# Mutating a Minibinder Against the Chemotaxis Protein CheY

Target, CheY from Sandaracinus amylolyticus: MSSSPSVSPLRVLLVDDDDASVYTYARLLRGAGLDVVACRSATEARAHAEREHFDVVVVDYWMPEMNGAQLLASVRATLGPRTPPFLLVTAMAAPIPAVQRARFAAVLEKPFSFSSLRRAIAMLTAGDELVRS

Starting binder, 64 residues: NDDEDKKLKKIFEKAYKKAKKKAEKQGKEEEKKKIEKTYKFFKGKDTVDDDFLYFAIFLLQYQQ

Here is the predicted structure of the unmutated complex.
């Protein structure tokens, strides 16, 4: 499906405590036509997820106050079946318990290309247009 | 926009310095030289295009 100016772009919640990474990824994702809300903390991300619709959440696992699995659990506790897919992005997937990794819709281990990130988002949101209320 | 590009250029410079220092600490002289050469290319062009951003992401992931 080709995008057009009249079609609402997919809405991405991007979460990483590294401001430089978040800012740079947001610039590329927005240039690719996505509507990005960028957050530096899990607390900020949770607030957005509870008040707004997102087609996908892109989250780093290793964050200082609340890791990506804890954020996912917190959002799921509020939204239940409406919880958007979480795409985990991490430098170190191996230390993450397998049961926690399984909760994520997909995992991208650093280093990855921007094309890999775009493809993962596309795969996780492929059905959103058909299931939107 | 000009403000967003200015911030990205600052991010790029900081990421470069950290990546170069990491390559030095790991004794990876060939990687360090490639990083320096590529940085100088983008610094001289002084344009925030997609290739600039792809390299910026590489530096950010490299320096962690």
């Amino acid at each position: 499906m080709s995008s057009s100016p009249s079609v609402s772009p997919l809405r991405v919640l991007l979460v990483d405590d590294d401001d430089a990474s978040v800012y740079t990824y947001a610039r590329l994702l927005r240039g690719a036509g996505l509507d990005v809300v960028a957050c530096r903390s899990a607390t900020e991300a949770r607030a957005h997820a509870e008040r707004e619709h997102f087609d996908v959440v892109v989250v780093d696992y290793w964050m200082p106050e609340m890791n990506g699995a804890q954020l996912l659990a917190s959002v799921r506790a509020t939204l239940g079946p409406r919880t958007p897919p979480f795409l985990l992005v991490t430098a170190m997937a191996a230390p993450i318990p397998a049961v926690q990794r399984a909760r994520f819709a997909a995992v991208l281990e650093k280093p990855f290309s921007f094309s890999s990130l775009r493809r993962a988002i596309a795969m996780l949101t492929a059905g959103d247009e058909l299931v939107r209320s | 926009n000009d403000d967003e590009d200015k911030k990205l250029k600052k991010i790029f410079e900081k990421a470069y310095k950290k990546a170069k220092k990491k390559a030095e600490k790991q004794g990876k002289e060939e990687e360090k030289k490639k990083i320096e050469k590529t940085y100088k290319f983008f610094k001289g062009k002084d344009t925030v295009d997609d290739d600039f951003l792809y390299f910026a992401i590489f530096l950010l992931q490299y320096q962690q």

The site on CheY is a largely helical surface that includes Ala20, Tyr23, Thr24, Tyr25, Arg27 and Leu28, together with a neighboring stretch from Lys110 to Phe114. The binder approaches it with two helices. Helix 1 presents Glu4, Asp5, Lys7, Leu8 and Ile11, while helix 3 presents Leu53, Tyr54, Ile57, Leu60 and Gln61.

All structures here are computed, and every effect on binding is a judgment of a modelled interface rather than a measurement. Each variant is made from, and compared with, the best design so far, called the template. Mutations always refer to the binder.

## Variant 1: I57A

I57A gives a poorer predicted binder. In the template, Ile57 extends from helix 3 to touch the target's Thr24, Tyr25 and Leu28. Alanine retains only a methyl group, and the variant cannot be placed on CheY with confidence. The likely cause is the loss of nonpolar surface that filled the space among these residues. The starting design remains the template.

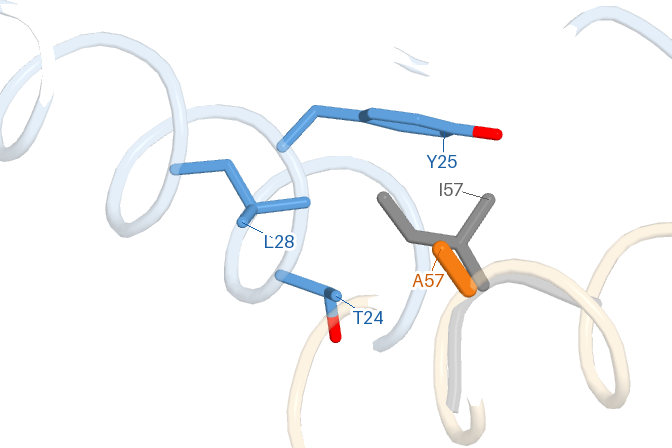
The I57A mutation beside target Thr24, Tyr25 and Leu28, with the old side chain in gray, the new one in orange and target residues in blue. These views use one predicted model apiece and draw its polar contacts as dashes; some don't hold up in repeat predictions, and the text doesn't count them.

## Variant 2: K7R, F41K, Q61H

Together, K7R, F41K and Q61H are a predicted gain. On helix 3, His61 preserves the hydrogen bond that glutamine made to the target's Tyr25. It lacks glutamine's bond to the Phe112 backbone in this model, but its ring lies against CheY's Lys110, Pro111 and Phe112, broadening the contact with that loop. On helix 1, Arg7 stays against the target's Tyr23 but gives up lysine's salt bridge to Asp19. Position 41, on helix 2, has no lasting contact with CheY before or after.

Elsewhere, the backbone of binder Val48 gains a hydrogen bond to target Arg27, binder Asp50 meets target Leu28, and binder Leu8 loses touch with target Thr24. The wider loop contact is a plausible contributor, but no single mutation can be credited. All three enter the template.

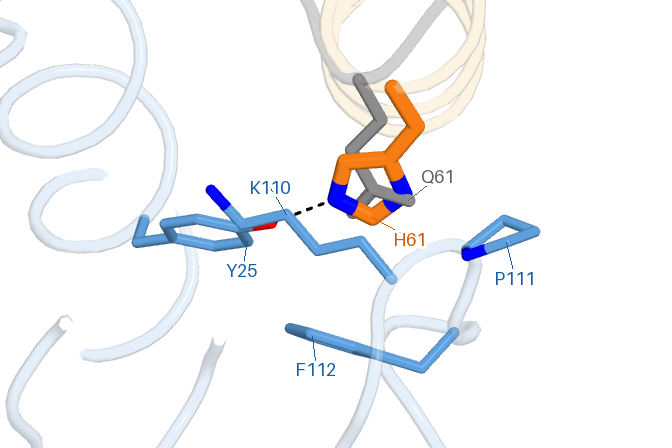
The Q61H mutation with target Tyr25, Lys110, Pro111 and Phe112.

## Variant 3: I57M

I57M is predicted to stabilize the complex. Methionine keeps the contact with the target's Tyr25, leaves Thr24 and Leu28, and reaches Phe112, Ser113 and Phe114. The recent contact between binder Asp50 and target Leu28 disappears.

Isoleucine branches close to the backbone, whereas methionine is long, unbranched and flexible. Read alongside the alanine variant, this suggests that position 57 benefits from a nonpolar side chain able to extend toward CheY's two phenylalanines. Met57 is carried forward.

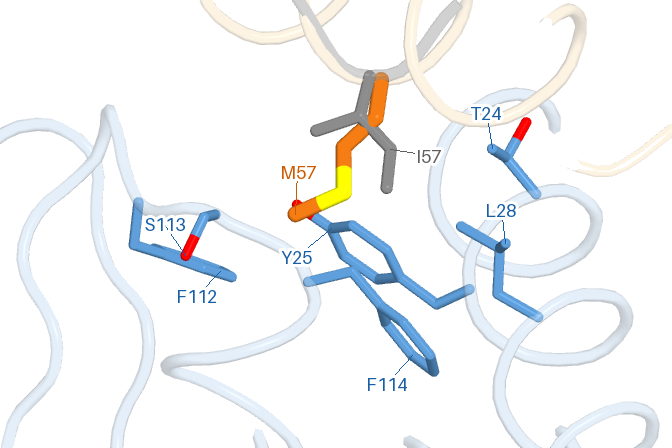
The I57M mutation among target Thr24, Tyr25, Leu28, Phe112, Ser113 and Phe114.

## Variant 4: E4N, L53M, M57F

The combination of E4N, L53M and M57F ranks far worse, and no reliable binding arrangement emerges. Each mutation alters an existing contact. Asn4 lacks the charge with which Glu4 formed a salt bridge to the target's Arg27. Met53 reshapes a side chain that rested against CheY's Arg27 and Leu28. Phe57 puts a rigid ring where methionine reached between the target's Tyr25 and Phe114. Any of these could be responsible, and none is retained.

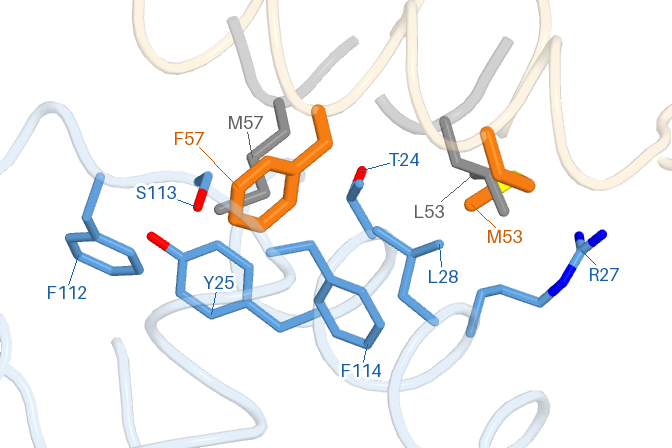
The M57F and L53M mutations with target Thr24, Tyr25, Arg27, Leu28 and Phe112 through Phe114.

## Variant 5: H61K

H61K is a large predicted loss. His61 hydrogen-bonds to the target's Tyr25 and fits against the Lys110 to Phe112 loop; with lysine, the binder's position on CheY becomes uncertain. Glutamine and histidine, both accommodated here, are largely uncharged and can either donate or accept hydrogen bonds. Lysine can only donate, and would bring a positive charge near the target's Lys110. Either difference could explain the result. The template keeps His61.

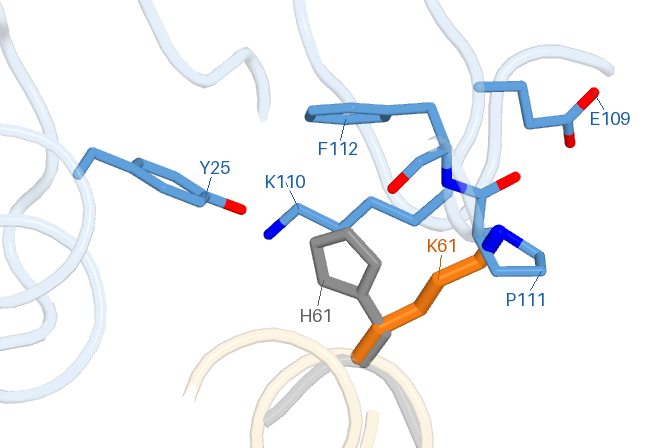
The H61K mutation, with the variant laid onto the template's pose, near target Tyr25 and Glu109 through Phe112.

## Variant 6: Q26E

Q26E leaves predicted binding essentially unchanged. Position 26 belongs to helix 1 but lies away from the interface, and neither glutamine nor glutamate consistently touches CheY. The added negative charge has no evident partner on the target, and the mutation is not adopted.

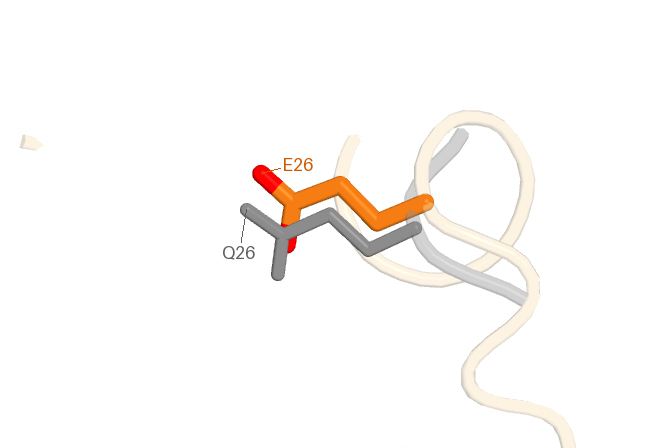
The Q26E mutation, with no target residue close enough to be drawn.

## Variant 7: I11T

I11T is computed to be unfavorable. Ile11, on helix 1, contacts both Ala20 and Tyr23 of the target, whereas threonine reaches only Ala20. The salt bridge from binder Glu4 to target Arg27 also disappears. Threonine is branched like isoleucine, but smaller and more polar, so it probably covers this patch less well and may loosen the seating of the helix. Ile11 stays.

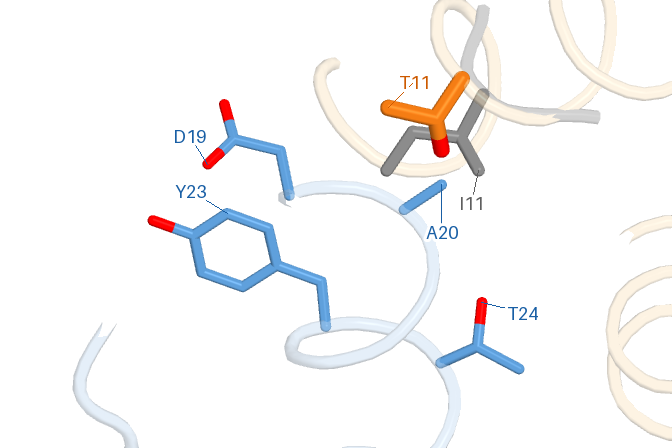
The I11T mutation beside target Asp19, Ala20, Tyr23 and Thr24.

## Variant 8: D5I

D5I is predicted to destabilize the complex severely. Asp5, near the start of helix 1, forms a salt bridge with the target's Arg27, and isoleucine makes no persistent contact in its place. Arg27 also loses its contact with binder Leu8 and its hydrogen bond to the backbone of binder Val48.

Since three interactions with one arginine vanish together, the aspartate may hold that flexible side chain where other binder groups can meet it. A hydrocarbon cannot supply the same charge pairing. The template is unchanged.

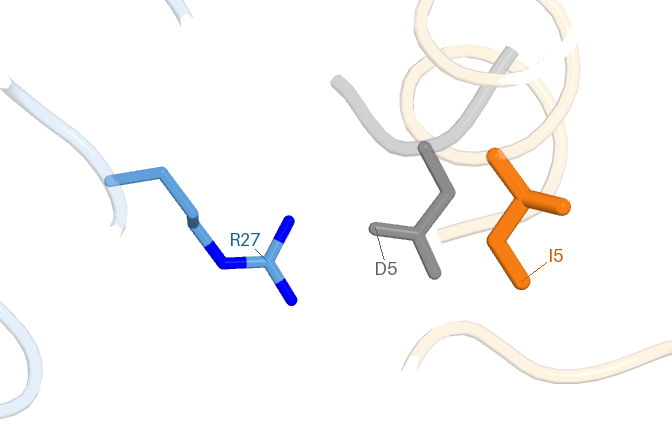
The D5I mutation and target Arg27.

## Variant 9: L53Y

L53Y makes a much poorer predicted binder. Leu53, on helix 3, sits against the target's Arg27 and Leu28, where it can meet the nonpolar parts of both side chains. The tyrosine variant has no well-defined placement on CheY. A long, rigid ring with a hydroxyl tip may simply not fit the space that leucine occupies. Leu53 is kept.

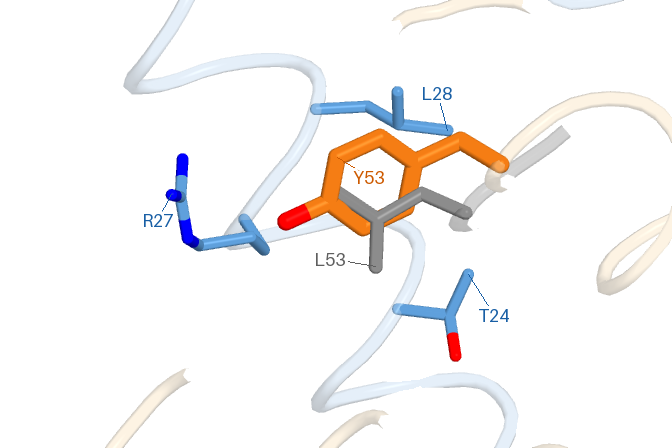
The L53Y mutation beside target Thr24, Arg27 and Leu28.

## Variant 10: A56L

A56L ranks better. Ala56, on helix 3, only grazes the target's Thr24, while leucine extends far enough to settle against it. Thr24 had earlier lost contacts with binder positions 8 and 57, so the larger side chain plausibly fills available space and buries the threonine's methyl group. Leucine also suits a helical backbone. Leu56 joins the template.

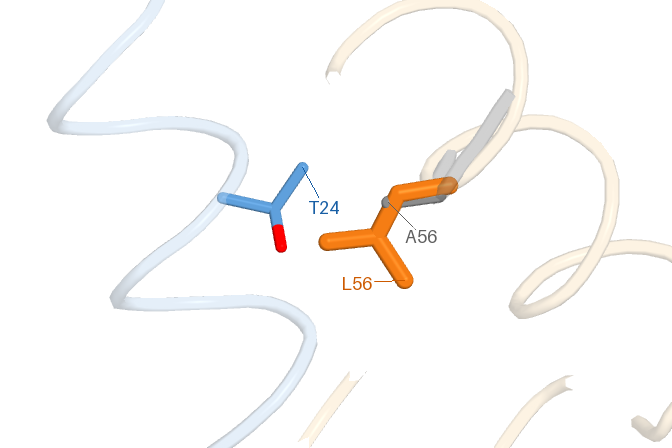
The A56L mutation and target Thr24.

## Variant 11: E31L

E31L is computed to be neutral. Position 31 lies on helix 2, and neither side chain engages CheY steadily. The added hydrophobic surface apparently offers nothing without a target surface to cover, and the template retains Glu31.

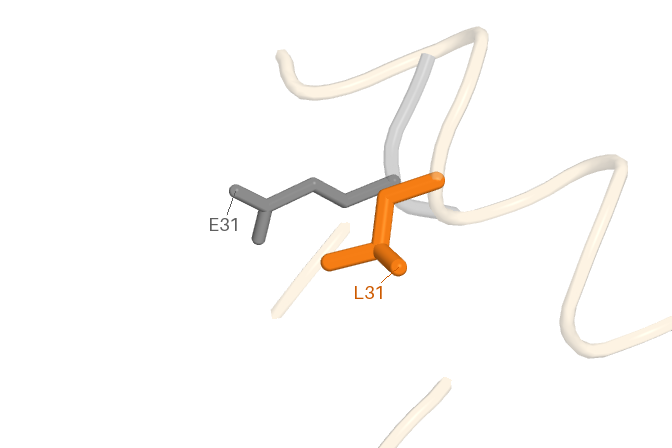
The E31L mutation, with no target residue within drawing range.

## Variant 12: T47E

T47E ranks about level with the template. This loop position adjoins binder Val48, yet neither threonine nor glutamate forms a lasting target contact. Being near an interacting residue in sequence does not ensure that a side chain reaches the interface. Thr47 remains.

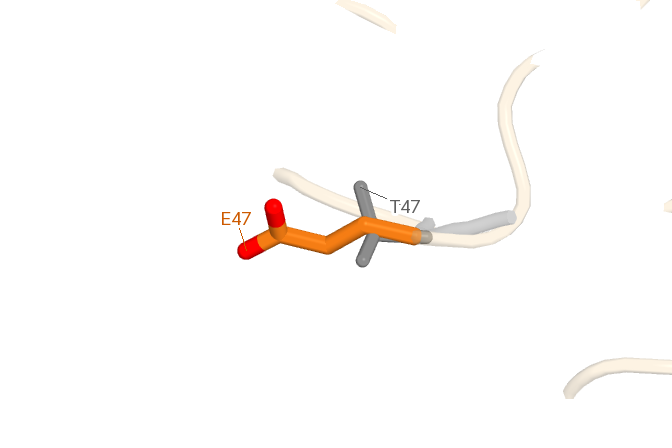
The T47E mutation, with no target residue near enough to show.

## Variant 13: E4L, I11S, M57H

Combining E4L, I11S and M57H produces a large predicted loss, with no dependable model of the complex. Leu4 cannot reproduce glutamate's salt bridge to the target's Arg27. Ser11 offers little bulk to cover CheY's Ala20 and Tyr23, echoing the threonine variant. His57 introduces a polar ring where methionine met the target's Tyr25 and Phe112 through Phe114. All three are plausible liabilities, but their effects cannot be separated. None is carried forward.

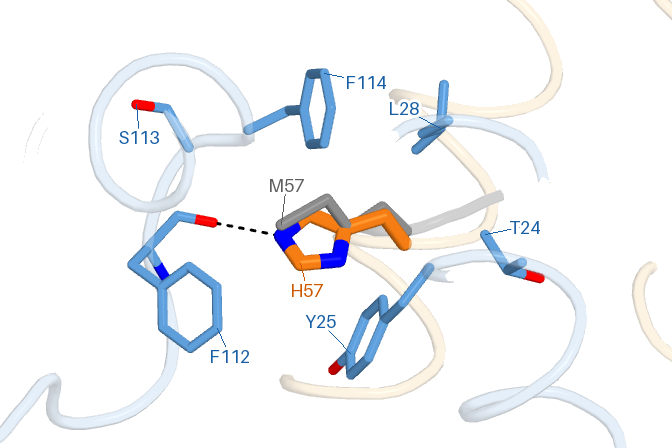
The M57H mutation among target Thr24, Tyr25, Leu28, Phe112, Ser113 and Phe114.

## Variant 14: F42Y

F42Y makes no appreciable difference to predicted binding. It adds a hydroxyl to a ring on helix 2 that has no stable contact with CheY in either form. The template keeps Phe42.

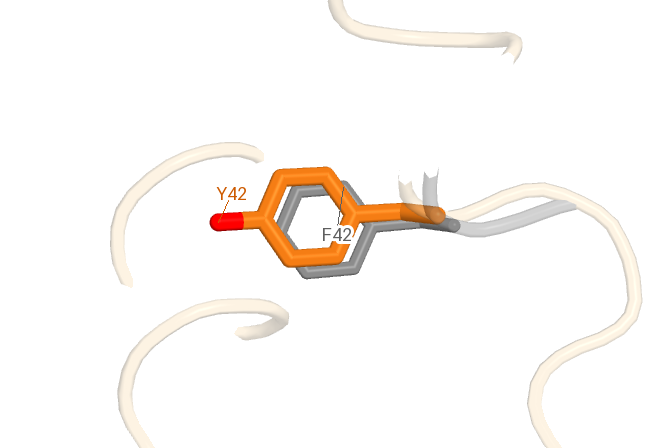
The F42Y mutation, with no target residue close enough to appear.

## Variant 15: K9R

K9R is neither a predicted gain nor a loss. It preserves the positive charge at a helix 1 position that does not regularly touch the target. Binder Arg7 now lies near the like-charged Arg40 of CheY, with no evident penalty. The mutation is left out.

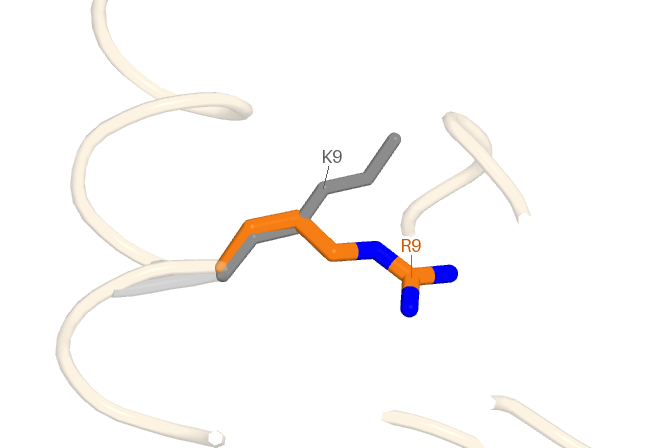
The K9R mutation, with no target residue in range of the close-up.

## Variant 16: D49S

D49S ranks much the same as the template. Unlike Asp5, this loop aspartate has no steady partner on CheY, and serine acquires none, which probably explains why its charge is dispensable. The template stands.

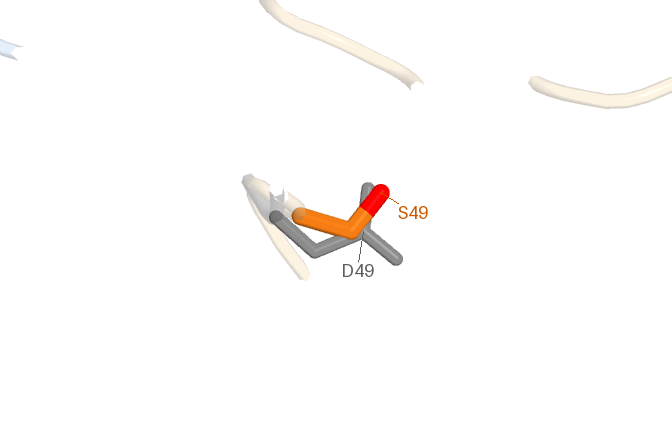
The D49S mutation, with no target residue sufficiently near to be drawn.

## The Resulting Design

The best design is variant 10, which carries K7R, F41K, A56L, I57M and Q61H. It is a far better predicted binder than the starting design, and its interface is modelled with confidence.

Final binder: NDDEDKRLKKIFEKAYKKAKKKAEKQGKEEEKKKIEKTYKKFKGKDTVDDDFLYFLMFLLHYQQ

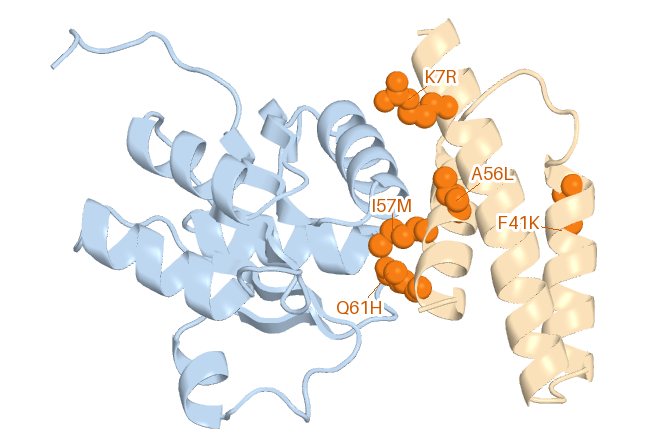
The whole final complex, with the target in pale blue, the binder in pale orange and side chains that differ from the start as orange spheres.

## What CheY Wants from a Binder

On helix 1, the predictions favor negative charge facing the target's Arg27. Asp5 has the clearest support; Glu4 also forms a salt bridge, but was replaced only alongside other mutations. Position 11 favors a substantial nonpolar side chain spanning CheY's Ala20 and Tyr23. Binder Arg7 and Leu8 also lie against that tyrosine, with Arg7 adding a hydrogen bond.

On helix 3, the predictions favor aliphatic side chains of suitable shape: Leu53 against the target's Arg27 and Leu28, Leu56 against Thr24, and Met57 reaching Tyr25 and Phe112 through Phe114. Position 61 suits an uncharged hydrogen-bonding residue, with histidine engaging CheY's Tyr25 and, in the final model, the Phe112 backbone. Binder Tyr54 and Leu60 add nonpolar contacts, and Gln64 hydrogen-bonds to target Ser21 and Lys110, although these three were never varied.

The predictions argue against a hydrophobic replacement for Asp5, a small polar residue at 11, tyrosine at 53, alanine at 57 and lysine at 61. Rings at 57 are suspect, though tested only in combinations. Single mutations away from the interface offer little predicted benefit; what this target favors is charge paired with Arg27 and closely fitted nonpolar side chains across the adjoining surface.